The site on this bacterial polymerase nucleotidyl transferase domain-containing protein poses a mixed chemical problem. It combines a greasy helical patch, including two neighbouring phenylalanines, with basic and acidic side chains close by, so a binder has to cover nonpolar surface while accommodating charges of both signs. The structures and outcomes below all come from computation, so read each effect on binding as a plausible estimate that nobody has measured.

Target sequence: MGTKHQIFPTKELLDQNRSEIREICRRYAVHSLRLFGSIALGKGHRDSDIDILVRFKRPVGFFHLVRLERELSKLLGVTVDLVTEKSLSPYIRTQVMASSRVLYESA

Starting binder, a 77-residue minibinder: QEDSYRDLKRAAFDLLDARDNGLDVELTLTPSARPKTVREAMEEADRDATMIGYSANTLTITVGDNTYTFRWSRRRR

Co-folded model of the target and the binder:
Amino acid sequence: MGTKHQIFPTKELLDQNRSEIREICRRYAVHSLRLFGSIALGKGHRDSDIDILVRFKRPVGFFHLVRLERELSKLLGVTVDLVTEKSLSPYIRTQVMASSRVLYESA
Amino acid sequence: QEDSYRDLKRAAFDLLDARDNGLDVELTLTPSARPKTVREAMEEADRDATMIGYSANTLTITVGDNTYTFRWSRRRR
Repeated sequence: MGTKHQIFPTKELLDQNRSEIREICRRYAVHSLRLFGSIALGKGHRDSDIDILVRFKRPVGFFHLVRLERELSKLLGVTVDLVTEKSLSPYIRTQVMASSRVLYESA
Repeated sequence: QEDSYRDLKRAAFDLLDARDNGLDVELTLTPSARPKTVREAMEEADRDATMIGYSANTLTITVGDNTYTFRWSRRRR
């Protein structure tokens, strides 16, 4: 009886919105999105942010990143925290890659 | 300092929301230069920004020798 249920299952929420996520990613020149952090490890709670590592197909600026984060947060109805590899410390970067799951990858 | 970066993104989110909701966004350039629109300043920042700072209702972005300060009001709830 000790099974814990996530209040907002990350995989199911993302799967339910996959088509819209793909369209948003195409508009923002996204190469890949990877889920990491507490939600990826199954340790999230109802107030957890969805932590996503983003790679872009080309160099982009700060407002480009924020617009993408805003569109994903509004689509999903939960707070999304987008980060790039450059924004992660080298120590955290290794842990993030090891525990992450691919959410989207362009062809 | 990850909290600082997240707070910086939140400030930018609030700026974009203010614009979408029709609130005035004031742009100040330092040193003073030819007038630019908020849109033009954002595009320059995306290409060339070297430093970004924030407060509750301001976002400050350095592009070369210029500093762009965006200021907005928050929509009442």

The binder's first helix lies along target V66, R67 and R70, while its second helix and two strands gather around target F62 and F63. Every change is to the binder, and each variant is compared with the working design, the best one up to that point.

## Variant 1: T37E

Binder T37 sits in a loop and has no lasting contact with the target. With glutamate there, the design comes out behind in the prediction. E37 finds no partner either, so the contacts don't explain the loss, and the change is dropped.

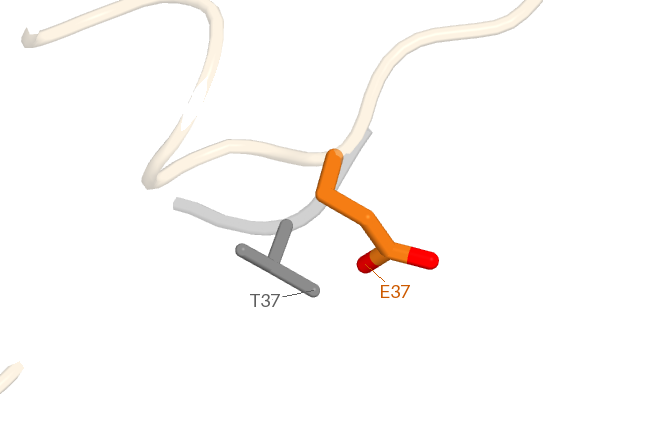
T37E, with no target residue near enough to draw; close-ups show the old side chain in gray, the new one in orange and target residues in blue. The close-ups each come from a single predicted structure, whose polar contacts are dashed; only those that persist from model to model count as bonds in the text.

## Variant 2: Y5M + T37E

The same loop change is paired with replacing Y5, which rests against target S87 from the first helix. The pair is predicted to destabilize the complex severely, and no reliable binding pose emerges. This is a bigger loss than with T37E alone, suggesting that methionine cannot stand in for the broad aromatic ring, at least alongside E37.

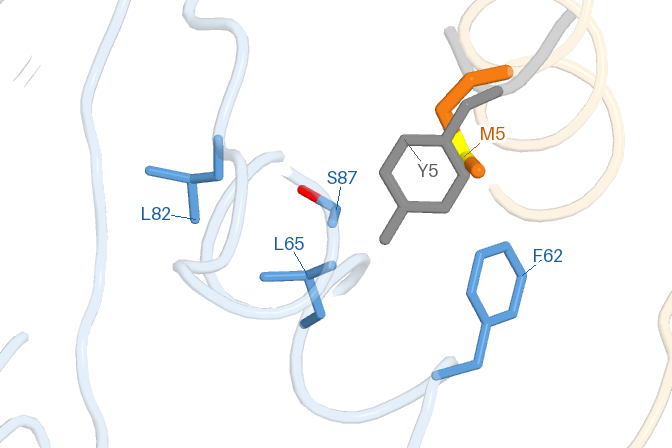
Y5M beside target F62, L65, L82 and S87.

## Variant 3: E2I + A12G + D20E

E2, in the opening loop, grazes target I92. In the first helix, A12 lies against target F62 and V66, and D20 forms a salt bridge with target R70. Together the changes are predicted to be advantageous, and this becomes the working design.

E20 bridges both target R70 and K74, presumably thanks to its extra methylene. I2 still only grazes I92, and G12 hardly meets F62 and V66. Elsewhere, binder Y5 gains target V83 and binder K9 loses F62. The second salt bridge is an attractive explanation, but no change is tested alone.

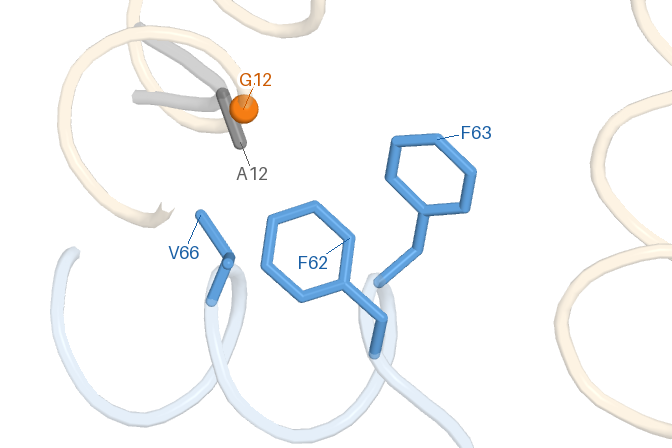
A12G facing target F62, F63 and V66.

## Variant 4: F13W + D46S + I52P

F13 in the first helix leans on target R70, and I52 in the second strand on target F62. D46, in the second helix, sits against target G61 and F63 and hydrogen-bonds to the backbone of F62, F63 and H64. This variant comes out far behind in the prediction, with no trustworthy pose.

D46 appears to cap the start of a target helix, where backbone NH groups lack partners, and serine is probably too short to serve all three. Proline could also disrupt the strand, so the blame can't be assigned.

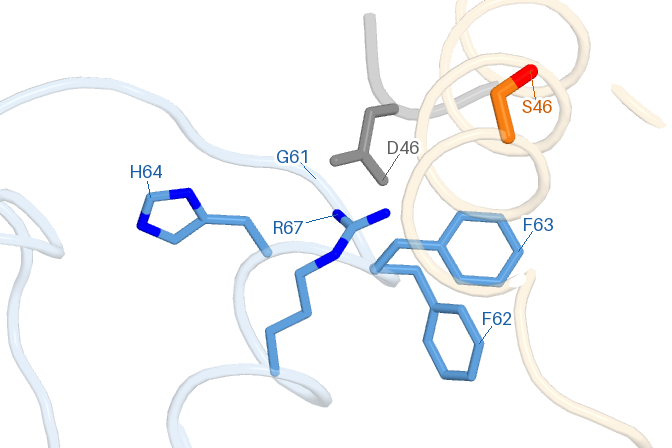
D46S, overlaid on the earlier pose, with target G61, F62, F63, H64 and R67.

## Variant 5: M42Y + D46M

M42 covers target F63 from the second helix, one turn from the capping D46. Replacing both is predicted to be highly damaging, and the model cannot place the binder with confidence. Methionine has no carboxylate to offer the target backbone, and a rigid tyrosine may fit poorly against F63.

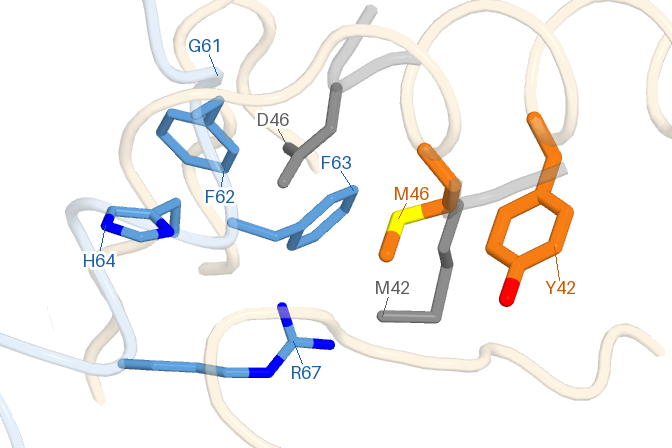
D46M and M42Y, overlaid on the earlier pose, near target G61, F62, F63, H64 and R67.

## Variant 6: L15A + E20Q + I61K

Binder L15 (first helix) and I61 (third strand) both contact target F63, while E20 pairs with target R70 and K74. The prediction puts this variant well behind, without a dependable pose. Shrinking one wall of the F63 pocket and putting a charge in another could each be costly, and neutral glutamine cannot form salt bridges.

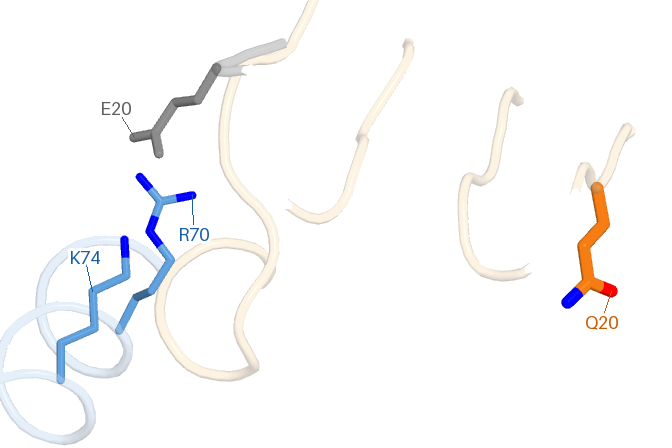
E20Q, overlaid on the earlier pose, with target R70 and K74.

## Variant 7: R6L + L8A + L15M

All three sit in the first helix. In the working design, R6 rests on target D81 and forms salt bridges with it and D51, L8 contacts target F62, and L15 contacts target F63. The set is predicted to destabilize the complex and is not kept.

A8 and M15 still reach their phenylalanines, but L6 only brushes D81. Binder Y5 trades target V83 and S87 for L65. Losing the arginine's charge pairing is a likely contributor, though the smaller residue at position 8 may matter too.

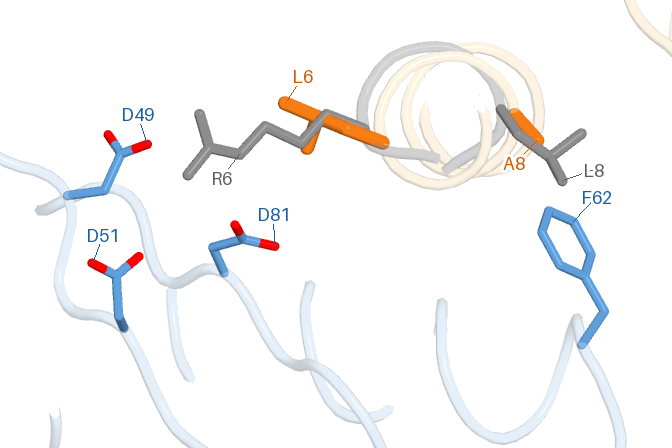
R6L and L8A with target D49, D51, F62 and D81.

## Variant 8: F13M + L59Q

F13 lies on target R70, and L59, in the third strand, now touches both target F62 and F63. A large loss of stability is predicted for the complex, and its pose becomes uncertain. Glutamine would put a polar amide in the hydrophobic cluster, while methionine gives up the flat ring that suits an arginine neighbour.

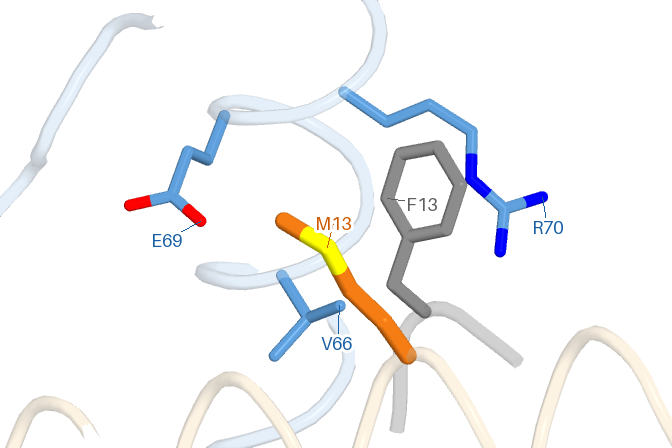
F13M near target V66, E69 and R70.

## Variant 9: I2T + K9L + E20L

I2 skims target I92, and E20 bridges target R70 and K74. K9, in the first helix, lies along target V66 and E69, forms salt bridges with E69 and D81, and hydrogen-bonds to the L82 backbone. The combination is predicted to be very damaging, leaving no credible pose. It removes charge pairs at both ends of the helix, but the effect of each change can't be separated.

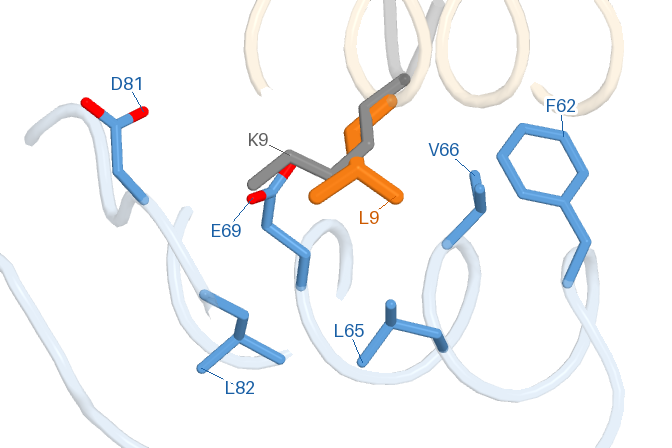
K9L among target F62, L65, V66, E69, D81 and L82.

## Variant 10: F13Y + D46L + L59W

These replace the ring on target R70, the aspartate holding the target backbone, and the leucine against target F62 and F63. In the prediction the variant falls far behind, and no pose is convincing. Leucine cannot accept the capping hydrogen bonds, and tryptophan may overfill the space at position 59.

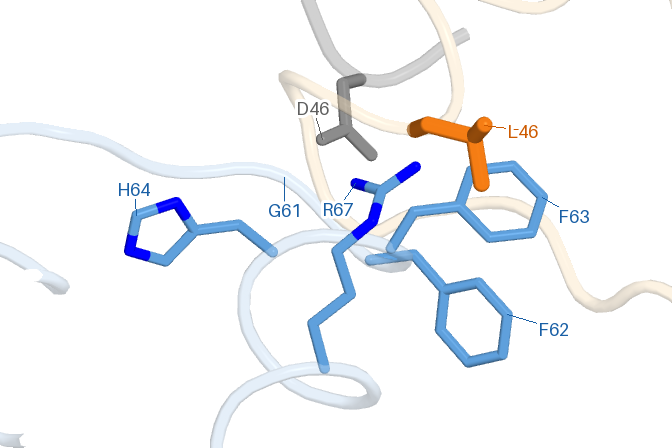
D46L, overlaid on the earlier pose, by target G61, F62, F63, H64 and R67.

## Variant 11: K9M

Here K9 changes alone, putting at stake its salt bridges with target E69 and D81, its hydrogen bond to L82 and its packing on V66 and E69. The change is predicted to stabilize the complex and joins the working design.

M9 nestles against target L65, V66 and E69, and binder Y5 takes over the hydrogen bond to the L82 backbone. The spot probably suits a flexible nonpolar chain because a partly buried lysine pays to shed its water, which salt bridges don't always repay. It also suggests that losing this charge was not by itself the trouble in variant 9.

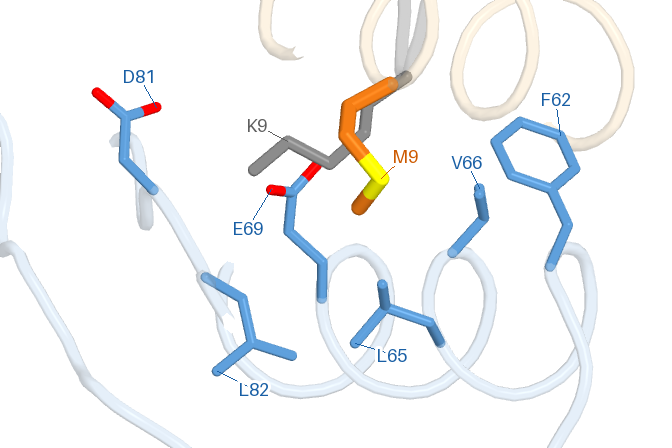
K9M surrounded by target F62, L65, V66, E69, D81 and L82.

## Variant 12: Q1S + F13W

Q1, at the binder's N-terminus, has no steady partner, and F13 contacts only target R70. This pair comes out ahead in the prediction, and both changes carry forward.

S1 remains out of contact, whereas W13 spreads across target E69, R70 and S73. The larger indole is the likelier source of the gain, although it is not isolated. In hindsight, variant 4 probably suffered from its other two changes.

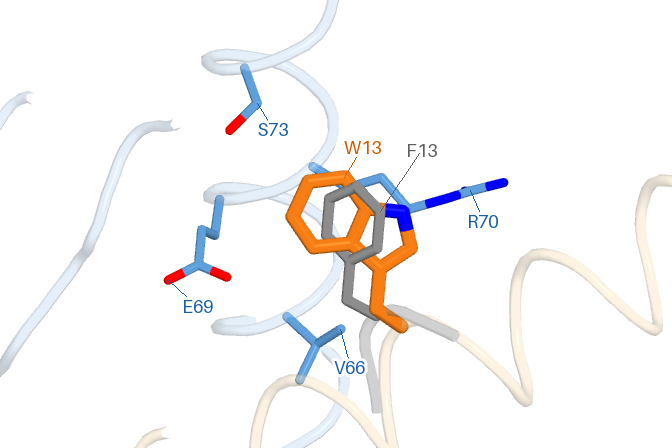
F13W with target V66, E69, R70 and S73.

## Variant 13: R6I + M9R + G12D

By now R6 forms salt bridges with target E69 and D81, M9 touches target F62, L65, V66 and E69, and G12 sits just off F62 and V66. These changes are predicted to destabilize the complex strongly, and the binder has no well-defined placement. They put two charges against greasy surface while removing one that had acidic partners, and any of the three could hurt.

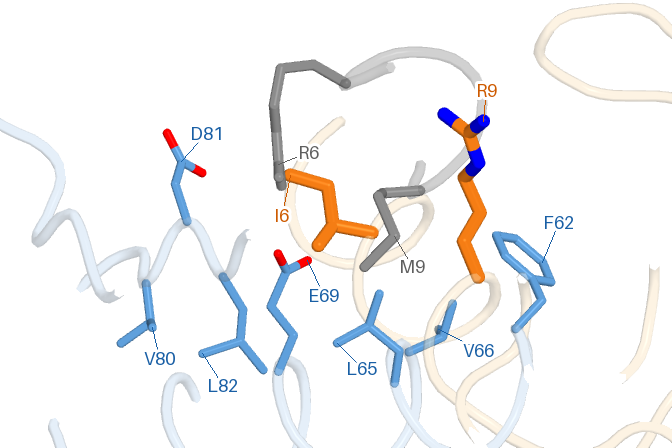
M9R and R6I, overlaid on the earlier pose, with target F62, L65, V66, E69, V80, D81 and L82.

## Variant 14: T37E + E44A + D46V

Neither loop residue T37 nor E44 in the second helix holds on to the target, while D46 bonds to the backbone of target F62 through H64. The result is predicted to be severely damaging, with the pose unresolved. Valine cannot supply the cap, which fits the other D46 replacements, but T37E was already unfavorable alone.

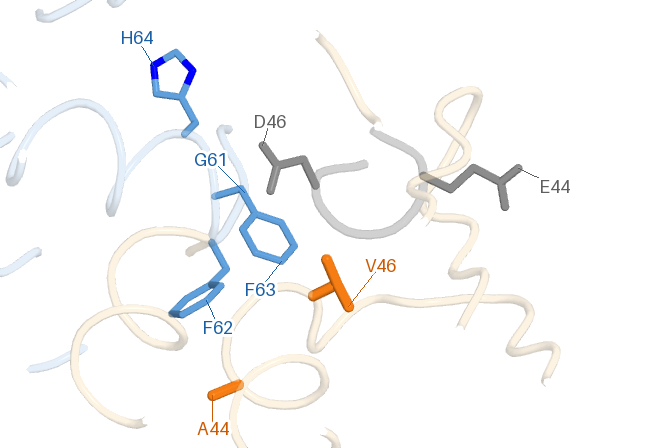
D46V and E44A, overlaid on the earlier pose, near target G61, F62, F63 and H64.

## Variant 15: L8A + T37E + E44A

The same two changes away from the interface now accompany shortening L8, which contacts target F62. This one also lands far behind in the prediction, lacking a reliable pose. Thinner cover over F62 may contribute, but L8A kept a pose in variant 7, so the contacts explain this only partly. It also shows that variant 14 need not owe its whole loss to D46V.

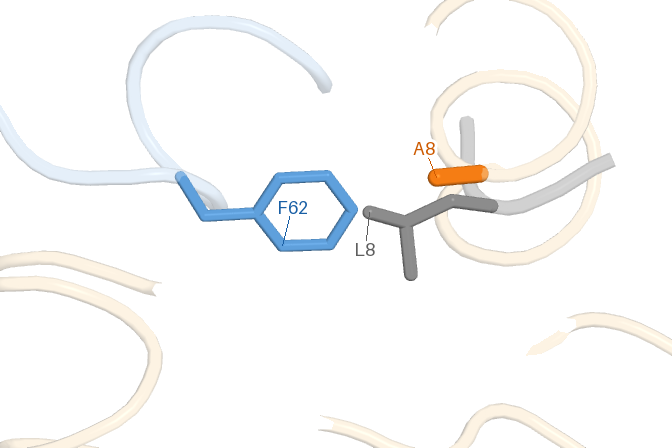
L8A next to target F62.

## Variant 16: D48F

D48 is in the second helix and makes no persistent contact with the target. Phenylalanine here is predicted to destabilize the complex greatly, and no pose stands out. The contacts offer no explanation, though a bulky ring might disturb the binder's own packing near the interface.

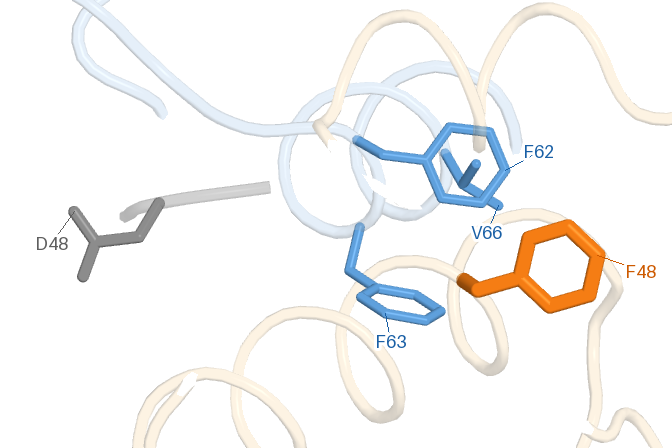
D48F with target F62, F63 and V66.

## Variant 17: R6E + D17E + I52L

R6 pairs with target E69 and D81, D17 in the first helix pairs with target R70, and I52 contacts target F62. The variant comes out behind in the prediction, so the working design stands.

E6 places a negative charge near target D81. E17 bridges both R70 and K74, L52 keeps F62, and binder A45 loses target F63. Repulsion at position 6 plausibly outweighs the added salt bridge.

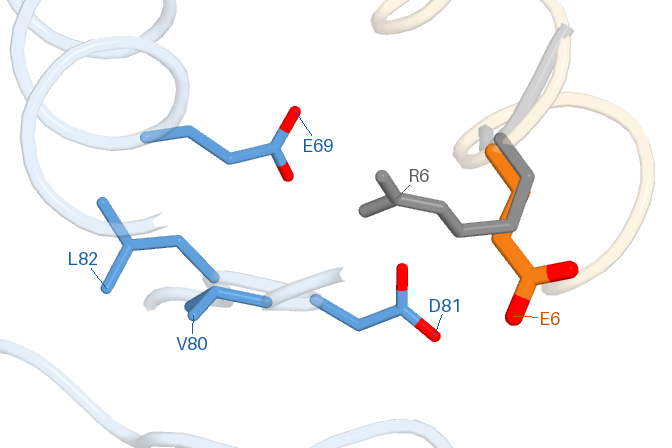
R6E near target E69, V80, D81 and L82.

## What this target wants

The best design overall is variant 12, carrying Q1S + E2I + K9M + A12G + F13W + D20E. It comes out far ahead of the start in the prediction, with a confidently modelled interface.

Final sequence: SIDSYRDLMRAGWDLLDARENGLDVELTLTPSARPKTVREAMEEADRDATMIGYSANTLTITVGDNTYTFRWSRRRR

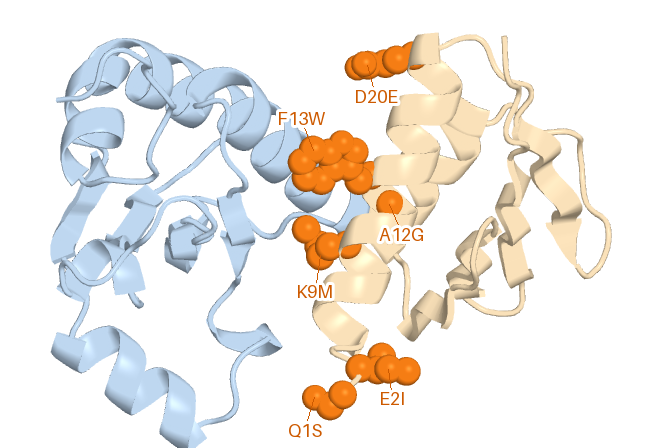
The final complex, with the target in pale blue, the binder in pale orange and side chains that differ from the start as orange spheres.

The predictions favor a nonpolar enclosure for target F62 and F63, built from binder L8, L15, M42, A45, I52, L59 and I61, with an aspartate at position 46 capping the adjoining backbone. All four variants replacing D46 lose their pose, although each includes other changes.

Along the first helix, they favor tyrosine at 5 by target L82, V83 and S87, methionine over lysine at 9, and a large aromatic at 13 across target E69, R70 and S73, with L16 covering V66, R67 and R70. The preferred charges are arginine at 6 for target E69 and D81, and acids at 17 and 20 for target R70 and K74. Binder R19 still sits near the like-charged target R67, and no variant tests it.

The predictions argue against polar or charged groups in the phenylalanine pocket, an acid facing target D81, and removing the backbone cap. Positions without target contacts also call for care, since T37E and D48F are each predicted to be damaging on their own.